Biochemist: The target is an NlpE C-terminal OB domain-containing protein from Pontibacter, possibly just one domain of it.

Its sequence is: MKTAFRVLLALFTPMVFSACSSSGNTLTEETNATLVWSGEYMADGCGFHLVVNDTLYKPENENTLDEAFKTEEPTAVKVKFERLQQKIDRRCGLSTESRAMEGIRIISIKKR

The starting minibinder, 78 residues long, is: SVEEEIRAAGFKITKAFAVLRRIARKSGGRKRRAIRQQLKEFIAQLSKIRGADISPEEKLRLVEQVYELILAYIAQVQ

In silico complex, binder last:
Amino acid sequence: MKTAFRVLLALFTPMVFSACSSSGNTLTEETNATLVWSGEYMADGCGFHLVVNDTLYKPENENTLDEAFKTEEPTAVKVKFERLQQKIDRRCGLSTESRAMEGIRIISIKKR
Amino acid sequence: SVEEEIRAAGFKITKAFAVLRRIARKSGGRKRRAIRQQLKEFIAQLSKIRGADISPEEKLRLVEQVYELILAYIAQVQ
């Protein structure tokens, strides 16, 4: 039974291997970080960014972050996120200056 | 330039929003929610101004009016 099933799966092995070896797992990380709020884009601000070991990340889904995170002081957090492997350039206010950072998608975040 | 003045007004608004958020954090739940709702309304007004097909001079005047409304609201809830 298992031997015959293994032979039949040979035709689908690349698909199964792809599922078992998904590179998405290597792009997902849960760690301690610092969440920084830099004000409203509509005024003069630069929105949120995340700091992990001196690396700056831009959350593509920053609009889902709770209002309570919009503080003048940096917030210590525990965060689970996925790296997008693309830069995100969200400029402050009316500035034309580029502010490209590596993009992430926040999966979960909690104040420490 | 007018664009620089708009940006300076935006900076003042950012500072004023920080003040409102500090008041909200120190407030009870009902007052905190009310201040946060009013913040959303000020942000919506700024978004409307930024998207309007009007001169930069008119945008500056309107942004400065929103700033004065924010200051009046701070005085009201402080």

What is the site like?

Structural biologist: It is mostly loops. The target offers acidic E40, D44, E67 and E72, basic K70, and nonpolar M42, A43 and L94, and the binder approaches with its first two helices. Every structure and binding verdict here comes from computation rather than experiment.

Biochemist: The binder's F17, in the first helix, rests against target E40. What does F17→Y do to binding?

Structural biologist: It weakens predicted binding relative to the start, our working design. The variant has no reliable placement on the target, so the cost of the added hydroxyl is unexplained.

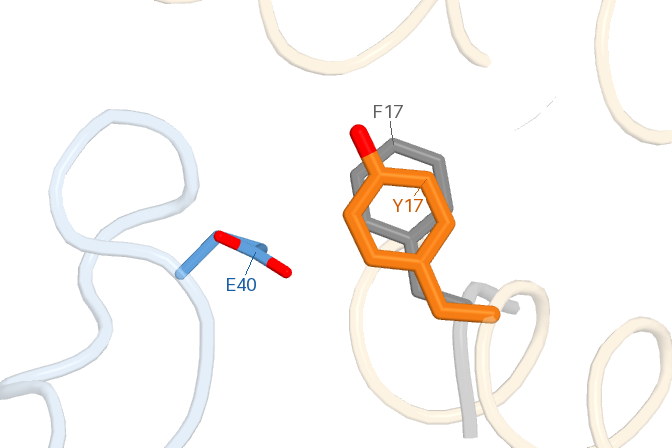
F17→Y beside target E40, with the old side chain gray, the new one orange and target residues blue. Only one of the repeated predictions is pictured each time, with dashes for its possible hydrogen bonds; the text goes by what most predictions agree on, which may be fewer bonds.

Biochemist: Binder R21, a turn along, forms salt bridges with target E40 and E67 and lies against K70 despite their like charges. Is R21→L likely to gain or lose affinity?

Structural biologist: It is predicted to lose affinity. Its contacts are uncertain, but leucine has no charge to offer those glutamates.

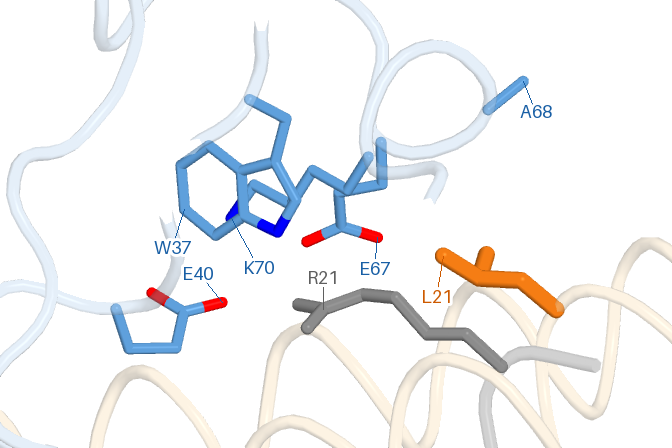
R21→L with target W37, E40, E67, A68 and K70.

Biochemist: Next door, binder R22 makes a salt bridge to target E72. Does R22→Y render the binder less effective?

Structural biologist: Yes, less effective in the prediction. No dependable bound arrangement emerges, though losing the charge pair is a plausible cause.

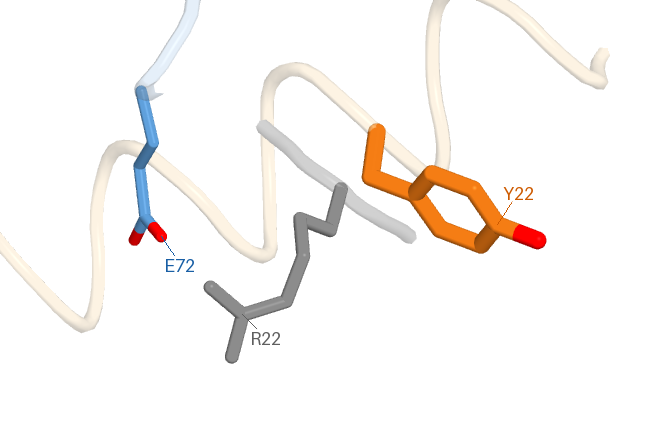
R22→Y beside target E72.

Biochemist: What does R21→G do to binding, removing the side chain that reaches target E40 and E67?

Structural biologist: It weakens computed binding, and the docking is unresolved. Glycine cannot form those bridges and may also loosen the helix.

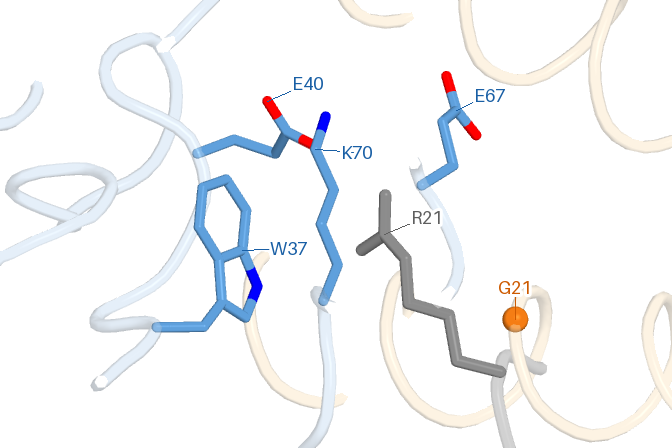
R21→G with target W37, E40, E67 and K70.

Biochemist: In the binder's second helix, R50 touches target M42 and hydrogen-bonds to the backbone of G93. Assess R50→E.

Structural biologist: It is expected to lose affinity. Its placement is unclear, but a negative charge may be unwelcome near such an acidic site.

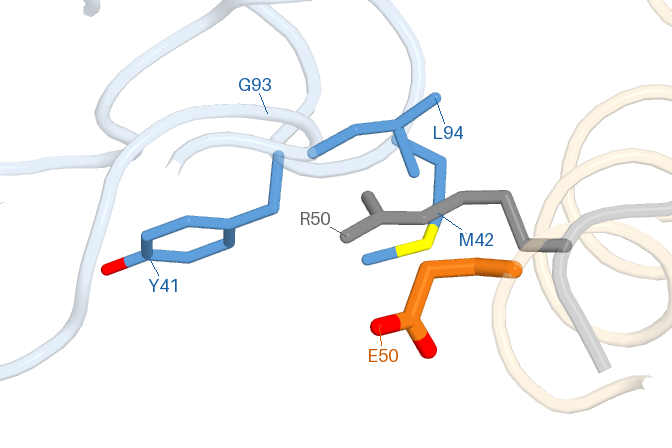
R50→E with target Y41, M42, G93 and L94.

Biochemist: Does R21→D, reversing the charge that pairs with target E40 and E67, make the binder less effective?

Structural biologist: Yes, as modelled. There are no trustworthy contacts to read, though aspartate would presumably repel the glutamates that arginine attracts.

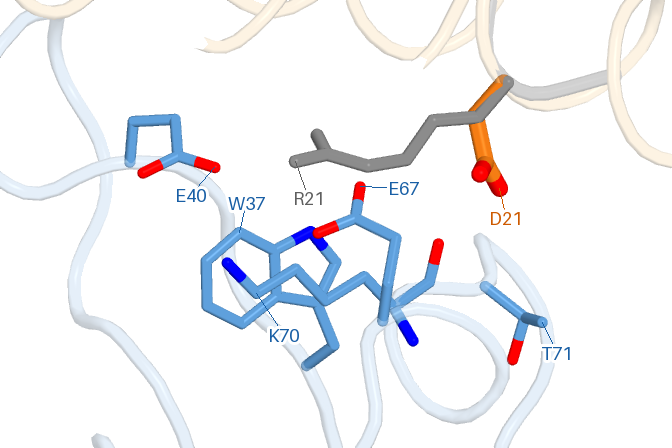
R21→D overlaid on the working design's pose, with target W37, E40, E67 and K70.

Biochemist: What does R21→V do, putting a branched side chain opposite those same target glutamates?

Structural biologist: It weakens predicted binding and leaves the complex ill defined. Leucine, glycine, aspartate and valine all give up a long, positive side chain, which is probably their shared problem.

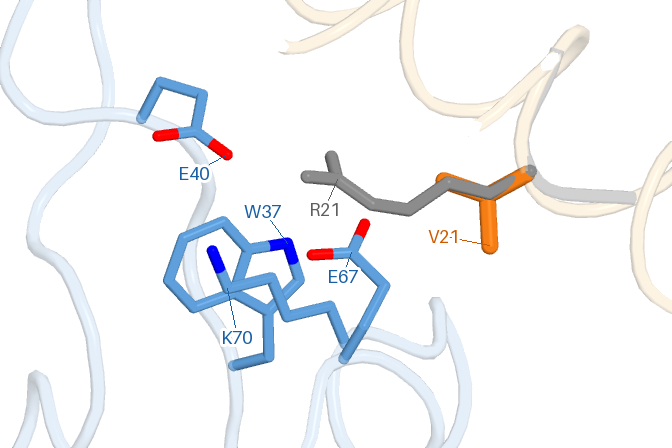
R21→V overlaid on the working design's pose, with target W37, E40, E67 and K70.

Biochemist: F17→R replaces the ring against target E40 with a positive charge. Is affinity likely to rise or fall?

Structural biologist: It is predicted to fall, so the start remains the working design. The geometry is uncertain, but with tyrosine also losing, this position may prefer a wholly nonpolar ring.

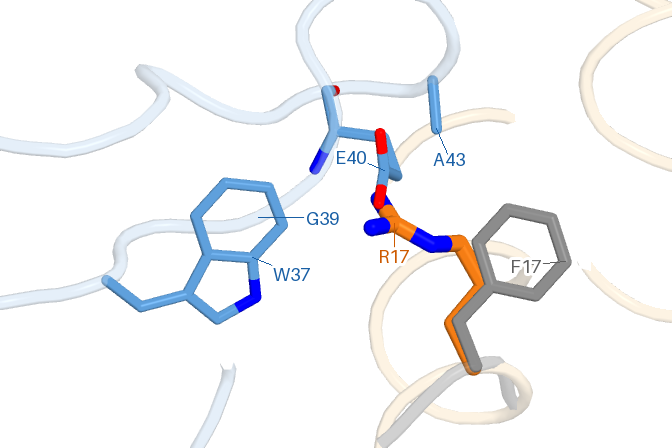
F17→R overlaid on the working design's pose, with target W37, G39, E40 and A43.

Biochemist: Does R50→H, shortening the side chain that meets target M42 and G93, render the binder less effective?

Structural biologist: No, it is predicted to be far more effective, and it becomes the working design. H50 hydrogen-bonds to the backbone of target M42 instead of G93, and nestles against M42 and L94. A compact polar ring seems to fit these loops better than arginine or glutamate.

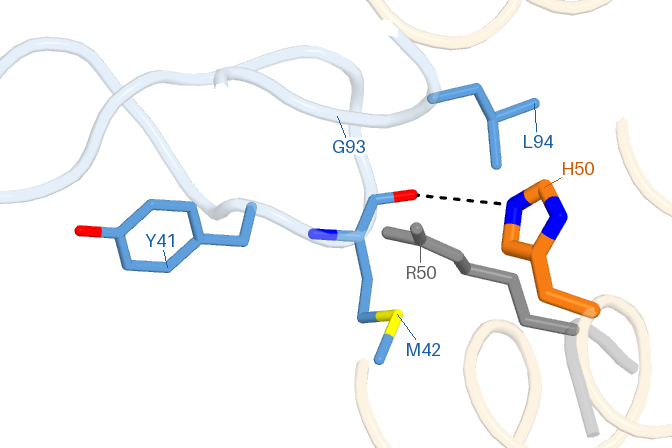
R50→H with target Y41, M42, G93 and L94.

Biochemist: What does H50→Y do, enlarging the ring that sits against target M42 and L94?

Structural biologist: It greatly weakens modelled binding. The variant cannot be placed with any assurance; tyrosine may be too long to reproduce histidine's backbone hydrogen bond.

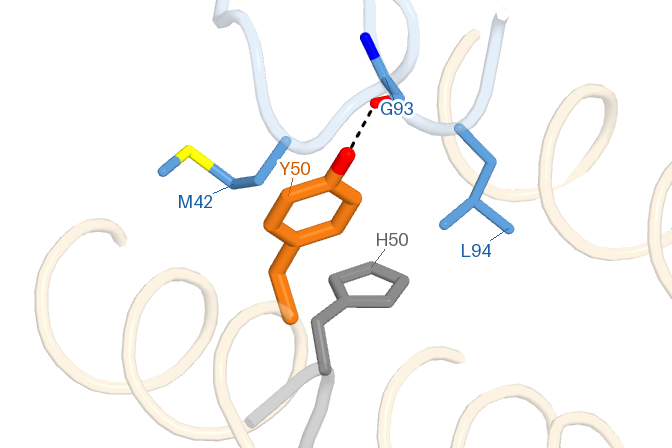
H50→Y with target M42, G93 and L94.

Biochemist: Assess R22→P, at the binder position paired with target E72.

Structural biologist: It is expected to lose a great deal of affinity, and its bound position is unsettled. Like tyrosine, proline removes the charge, and it probably distorts the first helix as well.

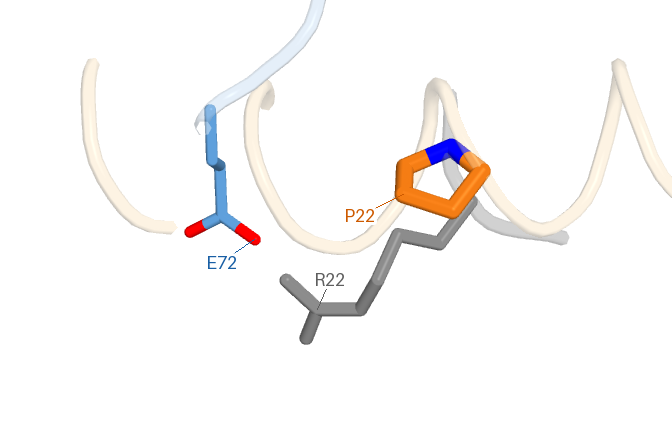
R22→P overlaid on the working design's pose, with target E72.

Biochemist: Binder T14, in the first helix, hydrogen-bonds to the backbone of target A43. Does T14→N make the binder less effective?

Structural biologist: No, far more effective by prediction, so it joins H50 in the working design. N14 hydrogen-bonds to the backbones of target E40 and A43 and fits against G39 and A43. Its amide can both donate and accept hydrogen bonds and reaches farther than threonine's hydroxyl, which likely suits this loop.

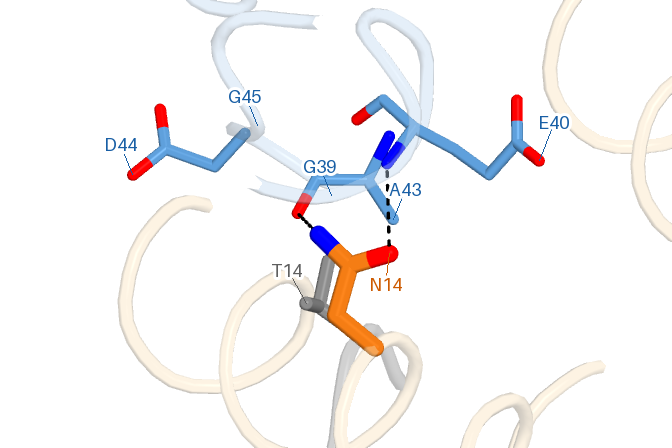
T14→N with target G39, E40, A43, D44 and G45.

Biochemist: Binder L46, in the second helix, leans on target M42. What does L46→E do to binding?

Structural biologist: It sharply weakens computed binding. E46 touches target M42 and A43, while binder S47 loses M42 and N14 gains contact with target E40. Pressing a carboxylate against nonpolar side chains probably costs it water without supplying a partner charge.

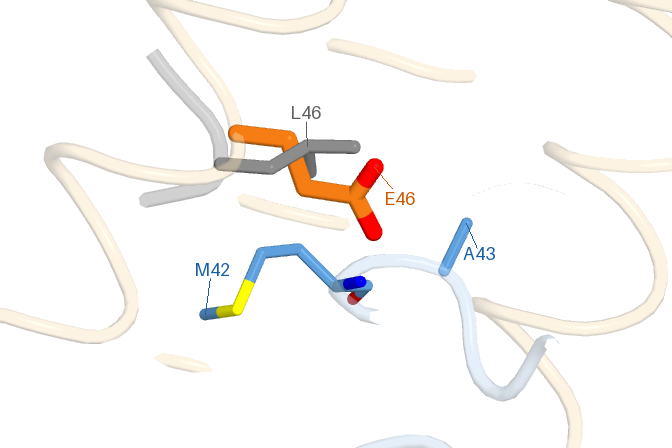
L46→E with target M42 and A43.

Biochemist: In the working design, F11 on the first helix only grazes target A43. Is F11→R likely to gain or lose affinity?

Structural biologist: It is predicted to gain affinity, and the substitution is carried forward. R11 lies against target D44 and forms a salt bridge with it, the likely source of the gain. Elsewhere, binder N14 settles against target E40, while H50 gives up its packing with M42 and L94 but keeps its hydrogen bond.

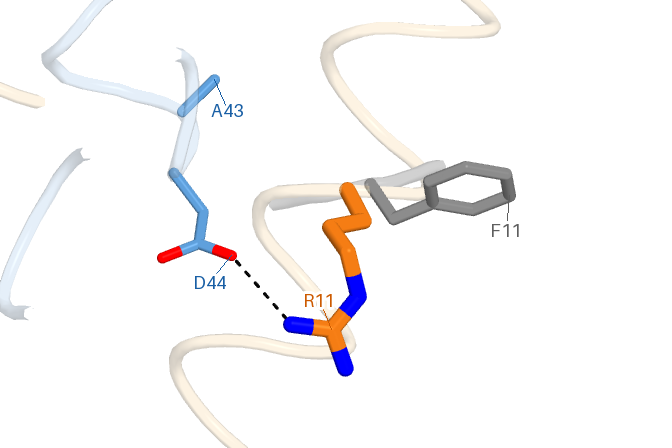
F11→R with target A43 and D44.

Biochemist: Binder L39, in the second helix, just brushes target E67. Does L39→R render the binder less effective?

Structural biologist: Yes, less effective as modelled. R39 forms a salt bridge with E67, and binder H50 regains target L94, so the contacts don't explain the loss. A new charge pair does not guarantee an improvement.

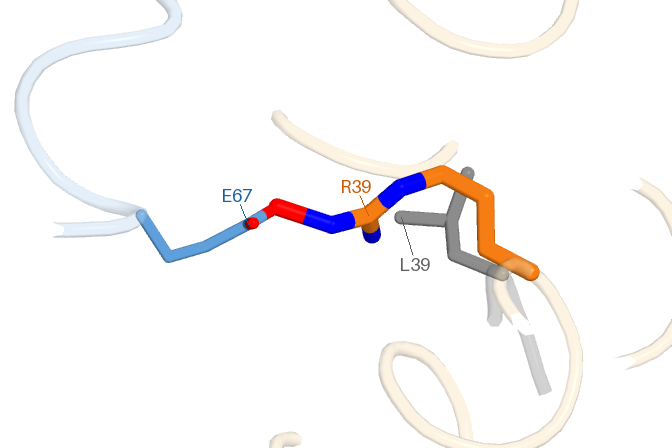
L39→R beside target E67.

Biochemist: R21→K keeps the positive charge at the position bridging target E40 and E67. What does it do to binding?

Structural biologist: It greatly weakens predicted binding. K21 still pairs with target E40 and touches K70, but the E67 bridge is gone. Charge alone appears insufficient; arginine's broad guanidinium group probably spans the glutamates in a way none of the tested replacements can.

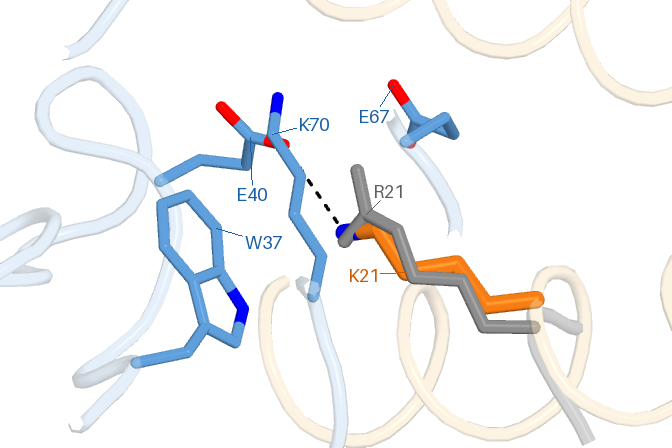
R21→K with target W37, E40, E67 and K70.

Biochemist: Which variant ranks best overall?

Structural biologist: F11→R/T14→N/R50→H, whose modelled interface is well defined and whose predicted binding is far better than the start's.

Its sequence is: SVEEEIRAAGRKINKAFAVLRRIARKSGGRKRRAIRQQLKEFIAQLSKIHGADISPEEKLRLVEQVYELILAYIAQVQ

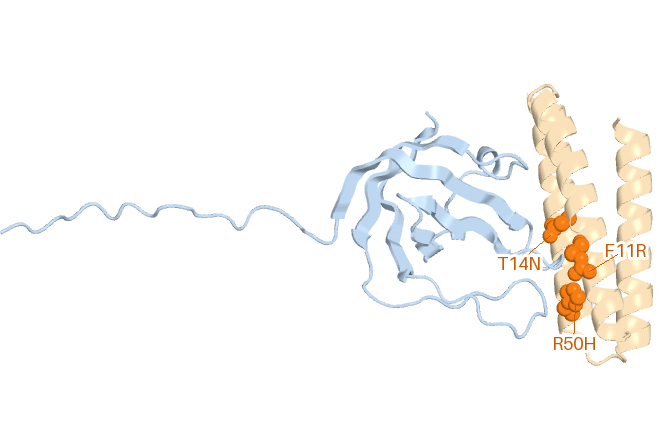
The whole final complex, with the target pale blue, the binder pale orange and the side chains of F11→R/T14→N/R50→H as orange spheres.

Biochemist: So what does this target want from a binder?

Structural biologist: The predictions favor compact polar side chains that hydrogen-bond to the target's loop backbone: asparagine at binder position 14 for E40 and A43, and histidine at 50 for M42. They also favor arginines along the first helix, with R11 facing target D44, R21 spanning E40 and E67, and R22 meeting E72. Binder R7 pairs with D44 too, though no variant tests it.

For packing, they favor keeping binder F17 against target E40 and L46 against M42. They argue against glutamate at binder positions 46 or 50, tyrosine at 17, 22 or 50, proline at 22, and even lysine in place of R21. Nor does every nearby acid call for arginine: at binder positions 17 and 39, the nonpolar residues are predicted to do better.